# Tuning a helical minibinder against a Nannocystis protein

Our target is a hemerythrin HHE cation binding domain-containing protein from Nannocystis, or possibly one domain of it. The site spans two mostly helical stretches: one runs from R50 to R65 and is rich in charged residues, and the other runs from L131 to V150.

Target sequence: MIESAQDPTIYQVIRDQHRAIAEQLDALSREQDVARGQQLFAEVRDALERHARAEEAVFYDIFARGDAEGKALAKDAERDHSQVRQQLAELEAMRADDAEWGAKIEALTRSVTEHVEFEEDKLFAAVEELLDDDQARTLAETFEALQSRVEPEAAA

Our binder has 64 residues and meets this site with two helices.

Starting design: MASSSSSSSSSEREIMKKAFRILFKYFEDMVEEYEEEEDEDDEEGIEELEEFARFLTTLTLKLF

This is the structural model for those sequences.
């Protein structure tokens, strides 16, 4: 059967979403129009939150069942998510023309970039030792299904 | 099929995979129904979906 060779693993799904989020953050960091910047921020915030929730419910849950090392990795990953959520809340409480906006967007971008590097380097390697291909593809289905709630909002 | 597929381990995996697909279908329906509701920002509804996803993850790790 050819279907399994074409179905993505959870690693590919997460990697693709990291790339998409990085592109959104780059576009946001370059935006100079206040209204457009606030719109782009809302879009990246929603993407980050849906991504983080799916990682916590599916991907990180793998480690919480493992040994002490796996639990420590999951704890570090969730700490990164908490930091990002706090940064998002700070940005939500301000406007894109606030003097600190640019610096906070840059800080958010660094936090996300460091988290992505940690996931794709450390977590993927650790999870690959725990899963076979069928498991990795099945988890991708759950991960994506949970996120199918992410529909493009109609332009308002 | 064949005598190799009649081993208890292989046969049990196929049964478990079928059960998983039924549960996964219900999960997809739950997510879709939640998205269609006016109050889709309901935190309790989102938490129920996440608990189901954790359950499916558990099944994947234990049964596959």
């Amino acid at each position: 059967m050819i279907e399994s060779a074409q179905d993505p693993t959870i690693y590919q799904v997460i990697r693709d979403q990291h790339r998409a989020i990085a592109e959104q953050l780059d576009a946001l960091s370059r935006e100079q129009d206040v209204a457009r910047g606030q719109q782009l921020f809302a879009e990246v915030r929603d993407a980050l939150e849906r991504h983080a929730r799916a990682e916590e419910a599916v991907f990180y849950d793998i480690f919480a069942r493992g040994d002490a090392e796996g639990k420590a990795l999951a704890k570090d990953a969730e700490r990164d998510h908490s930091q990002v959520r706090q940064q998002l809340a700070e940005l939500e409480a301000m406007r894109a023309d606030d003097a600190e906006w640019g610096a906070k967007i840059e800080a958010l971008t660094r936090s996300v970039t460091e988290h992505v590097e940690f996931e794709e380097d450390k977590l993927f390697a650790a999870v690959e030792e725990l899963l076979d291909d069928d498991q990795a593809r099945t988890l991708a289905e759950t991960f994506e299904a949970l996120q199918s709630r992410v529909e493009p909002e109609a332009a308002a | 099929m064949a005598s190799s597929s009649s081993s208890s381990s292989s046969s049990e995996r196929e049964i478990m995979k079928k059960a998983f697909r039924i549960l996964f279908k219900y999960f997809e329906d739950m997510v879709e129904e939640y998205e269609e509701e006016e109050d889709e920002d309901d935190e309790e509804g989102i938490e129920e979906l996440e608990e189901f996803a954790r359950f499916l993850t558990t099944l994947t790790l234990k049964l596959f």

Every structure and binding effect here is predicted by computer, and none is measured at the bench. We compare each mutant with the parent, the best design so far. Mutated positions always belong to the binder.

## The first helix and its neighbors

We begin with E to R at position 28 and V to Q at position 31. Both old residues graze target A145, and V31 also brushes target L146 and S148. Predicted binding is greatly improved, and this mutant becomes the parent. R28 still only grazes A145, while Q31 hydrogen-bonds to the backbone of S148. That bond may contribute, but we cannot divide the credit between the mutations.

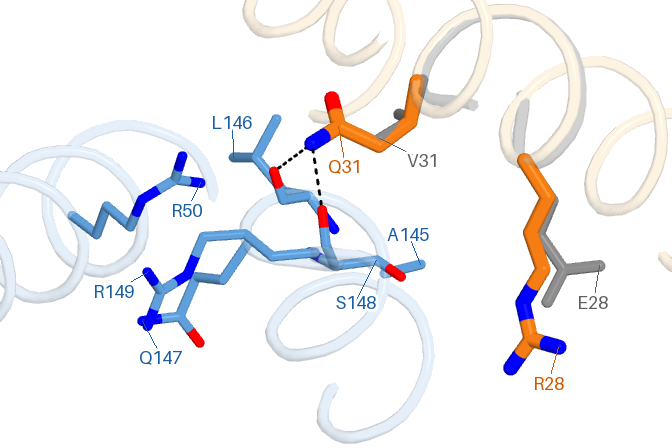
V to Q at position 31 and E to R at position 28 near target A145, L146 and S148, with old side chains gray, new ones orange and target residues blue. In every panel, a dashed line is a polar contact in that particular model; the text counts only contacts that most of the models share.

Next come F to W at position 24, E to Q at position 50 and L to I at position 56. F24 rests on target E141, T142 and A145; E50 pairs with target R53 and touches A57 and L146; L56 lies against target T142. The mutant ranks far worse, with no reliable placement on the target. Lost charge or altered packing could be responsible.

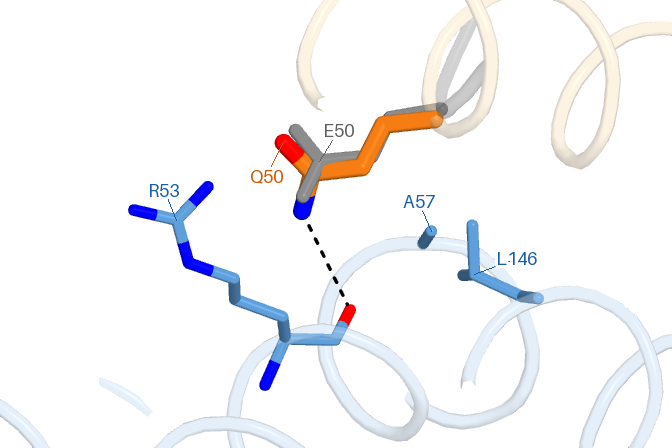
E to Q at position 50, with target R53, A57 and L146.

Now take Q to Y at position 31, where glutamine bonds to the backbone of target S148. Predicted affinity decreases sharply, and no trustworthy pose emerges. A rigid aromatic ring is probably too bulky here.

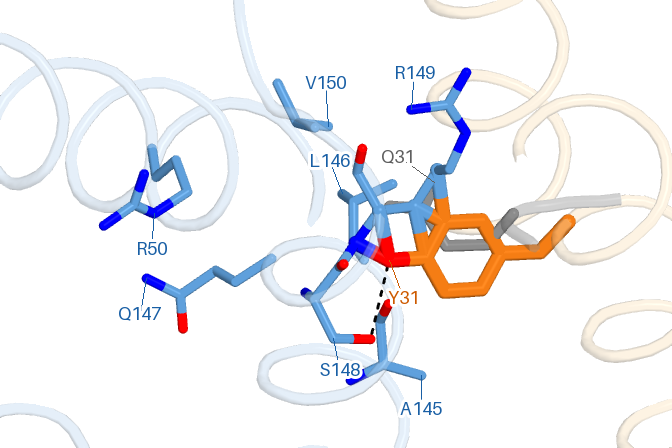
Q to Y at position 31, with target R50 and A145 through V150.

What about F to H at position 20, whose ring lies on target T138? This mutant is predicted to bind more weakly. Histidine hardly reaches T138, although binder F64 now touches it and binder R28 meets target V150. The smaller, more polar ring likely covers the threonine less well.

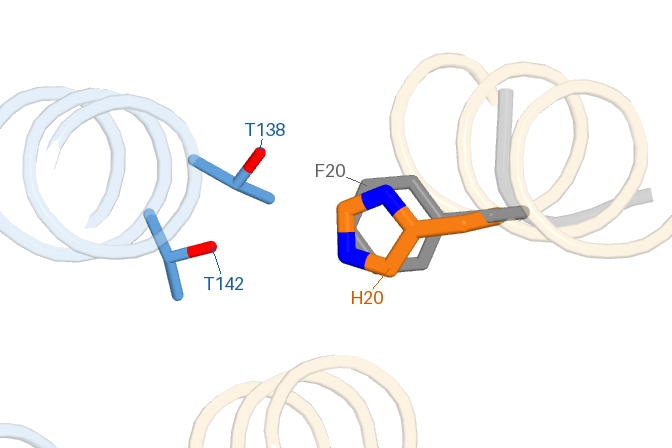
F to H at position 20, with target T138 and T142.

Then we try F to L at position 24, replacing the ring over target E141, T142 and A145. We expect a much weaker binder, and its pose is uncertain. In this parent, leucine may leave too much of that surface uncovered.

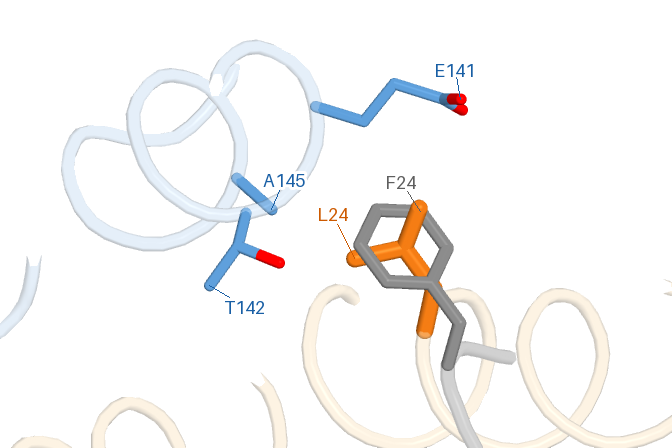
F to L at position 24, with target E141, T142 and A145.

## The binder's tail and the charged flank

This mutant combines Q to V at position 31, I to M at position 46 and F to Y at position 64. The old residues contact the target at the S148 backbone, at R53, and at D134 and Q135, respectively. It ranks far worse. V31 sits on target A145, M46 shifts to target L146, and Y64 keeps the same partners. Binder R21 loses its salt bridge to target E141, suggesting a shifted interface that we cannot pin on one mutation.

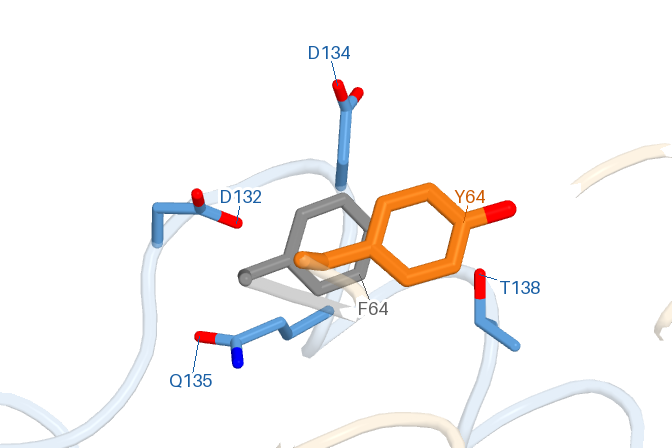
F to Y at position 64, with target D132, D134, Q135 and T138.

Consider E to D at position 35 with E to Q at position 43. E35 forms a salt bridge with target R50 and touches R149, while E43 pairs with target R53. Predicted binding is reduced. D35 only skims target S148, and Q43 has no lasting contact. These arginines seem to want partners with both reach and negative charge.

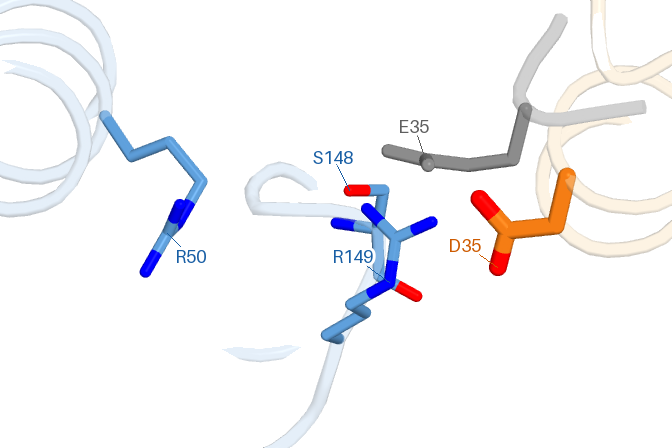
E to D at position 35, with target R50, S148 and R149.

Now we make F to L at position 24, E to R at position 36, T to E at position 58 and F to Y at position 64. F24 covers target E141, T142 and A145, and E36 has no steady partner. T58 hydrogen-bonds to target R65, and F64 touches target D134 and Q135. Predicted affinity increases, so all four carry forward.

L24 rests on target E141, R36 grazes target V150, E58 lies against target R65, and Y64 meets target Q135 and T138. Binder R28 gains a salt bridge to target E141, while binder E35 leaves target R149. Better charge matching may help. Notice that L24, so costly alone, is tolerated in this company.

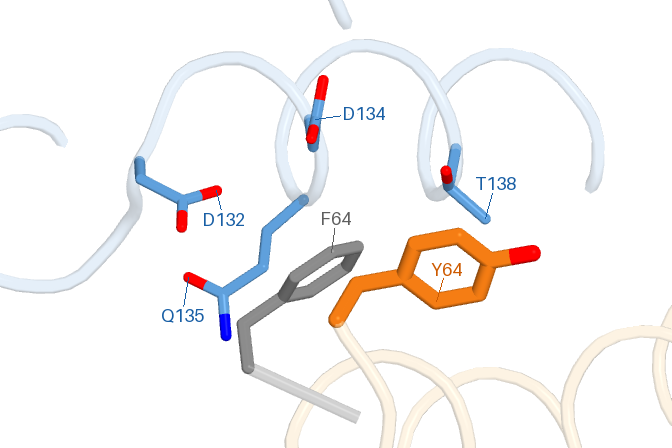
F to Y at position 64, alongside target D132, D134, Q135 and T138.

## The faces of both helices

We turn to E to I at position 35 and L to K at position 56. E35 pairs with target R50 and touches V150, and L56 contacts target T142. The mutant is predicted to bind far more weakly. I35 just brushes target S148, while K56 stays on T142. Binder R28 and E32 gain contacts, but binder R21 loses target E141, and binder F27 leaves target A145 and L146. Removing an ion pair and putting charge at a packing position could both hurt.

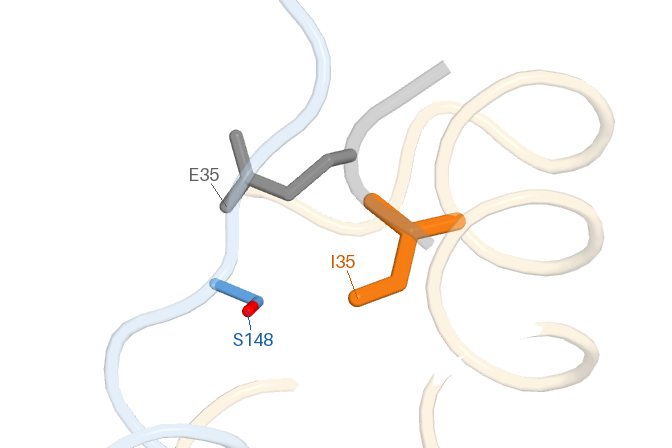
E to I at position 35 near target S148, with the old binder laid onto the new pose.

Next are R to Y at position 21, E to M at position 40, E to K at position 43 and R to T at position 54. R21 and E43 form salt bridges with target E141 and R53, R54 touches target A57, and E40 has no steady contact. The ranking is much worse, and the pose is unreliable. Plausibly, the lost ion pairs matter, and lysine repels target R53.

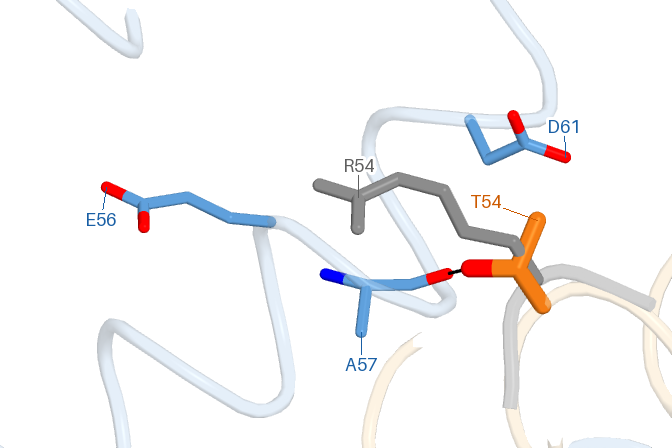
R to T at position 54, with target E56, A57 and D61.

Another mutant carries R to K at position 21, F to T at position 27, R to L at position 28 and E to P at position 58. Both arginines pair with target E141, F27 covers target A145 and L146, and E58 touches target R65. Predicted affinity falls steeply, with no dependable pose. Losing the ring, losing a charge or disrupting a helix with proline could each explain it.

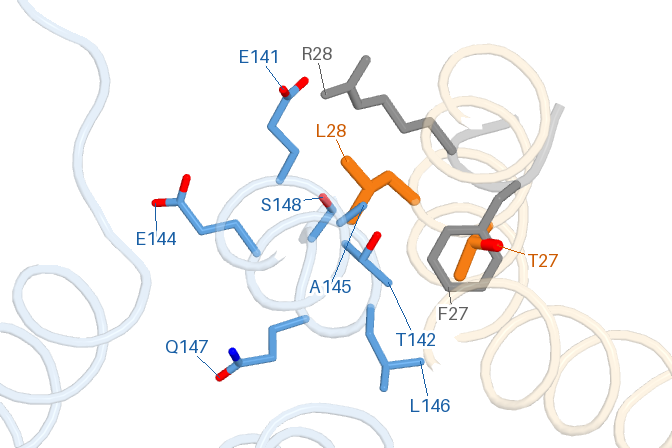
F to T at position 27 and R to L at position 28 near target E141, A145 and L146, with the mutant laid onto the earlier design's pose.

We return to Q to V at position 31, this time alone. In this parent, glutamine lies against target L146 and S148 and bonds to both backbones. The mutant is predicted to bind more tightly and becomes the parent. V31 nestles against L146, and binder R54 gains contact with target D61. Compact nonpolar packing apparently serves better here than those hydrogen bonds.

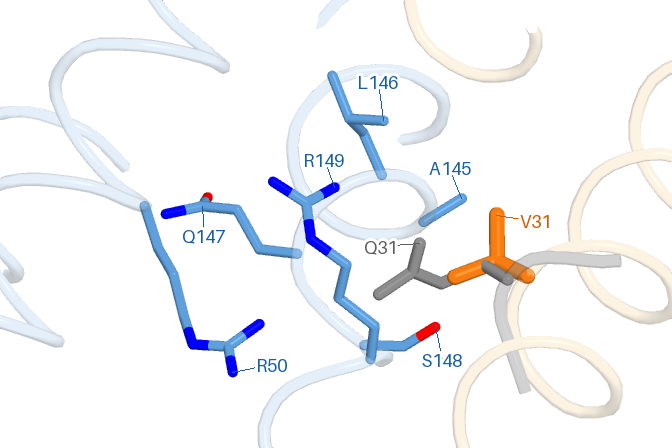
Q to V at position 31, with target R50 and A145 through R149.

Now come L to N at position 24 and E to W at position 58. L24 touches target E141 and T142, and E58 grazes target R65. We expect a weaker binder. N24 keeps both contacts and hydrogen-bonds to T142, and W58 lies on R65. Binder R13 and K17 gain salt bridges to target D132 and D134, while binder L61 loses its backbone bond to target Q135. The contacts do not clearly explain the decline.

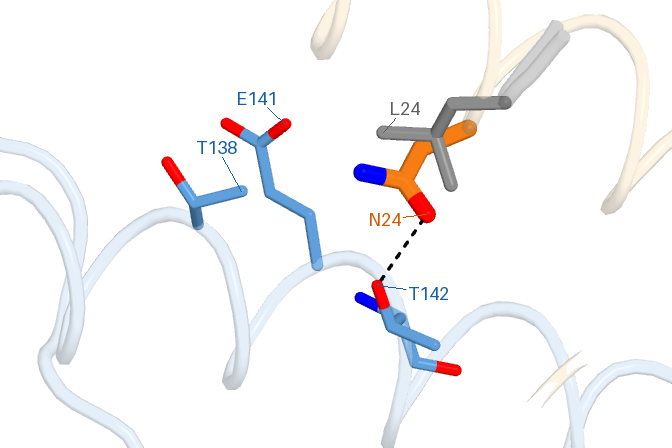
L to N at position 24, with target T138, E141 and T142.

## The second helix and outlying positions

Take S to L at position 8, I to M at position 46 and L to V at position 63. Only I46 has a steady partner, target R53. Predicted binding is improved, and we keep all three. M46 still rests on R53, and the others remain without steady contacts, so the interface offers no obvious explanation.

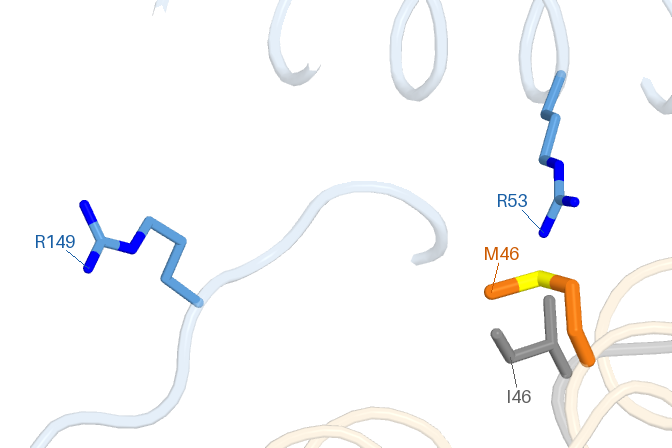
I to M at position 46, with target R53 and R149.

Then comes L to F at position 49, where leucine skims target L146. This mutant ranks worse. The ring makes no firmer contact. Binder R28 and E50 gain packing on target A145 and R53, but binder Y64 leaves target Q135. The extra bulk may nudge the helices out of place.

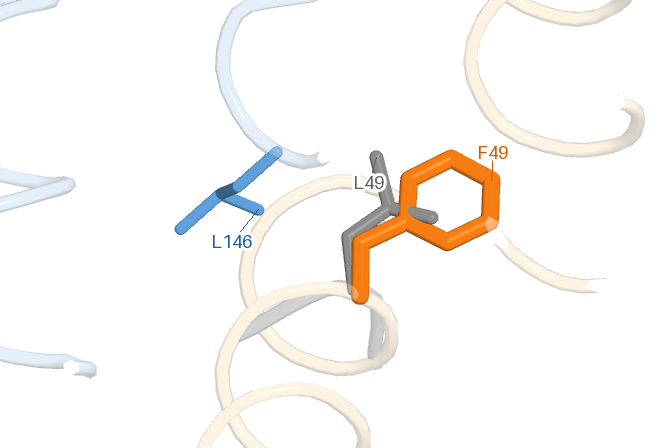
L to F at position 49, with target L146.

We also try E to F at position 32, A to T at position 53 and E to Q at position 58. E32 brushes target V150; A53 lightly touches target A57, V58, T142 and L146; E58 forms a salt bridge with target R65. Predicted binding is greatly reduced, and the placement is uncertain. Crowding at binder position 53 or the lost charge pair may be responsible.

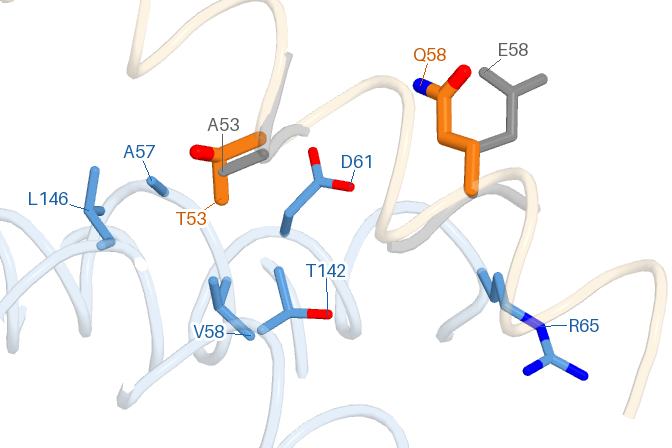
A to T at position 53 and E to Q at position 58, with target A57, V58, D61, R65, T142 and L146.

## What this target wants

The best design is the mutant that adds L8, M46 and V63. It ranks far better than the start, and its interface is confidently predicted.

Final design: MASSSSSLSSSEREIMKKAFRILLKYFRDMVEEYEREEDEDDEEGMEELEEFARFLTELTLKVY

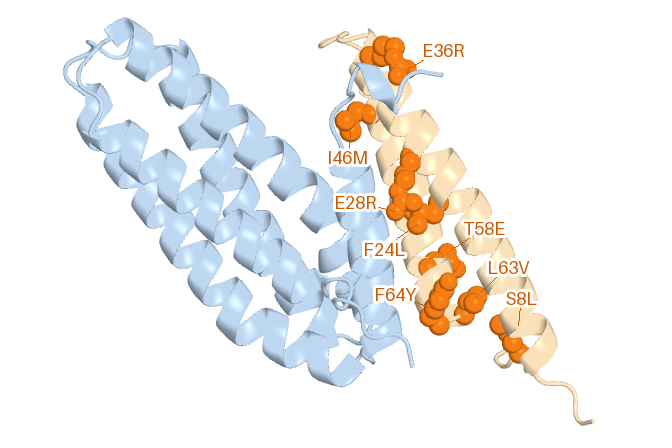
The whole final complex, with the target pale blue, the binder pale orange and side chains that differ from the start as orange spheres.

The predictions favor a largely nonpolar center. Binder F20, L24, F27, V31, L56, T57 and T60 cover the target from Q135 to L146, with binder Y64 at the Q135 end. Position 20 prefers phenylalanine to histidine, position 31 suits a compact side chain, and leucine at 24 depends on its context.

Around that center, they favor complementary charges. Binder E35 meets target R50, binder E43 and E50 meet target R53, and binder E58 meets target R65. Binder R28 and R54 pair with target E141 and D61.

The predictions argue against bulky rings at binder positions 31 and 49 and, less certainly because those mutations come in groups, against removing the charge pairs or putting lysine at 56. An added hydrogen bond or salt bridge does not by itself ensure tighter predicted binding.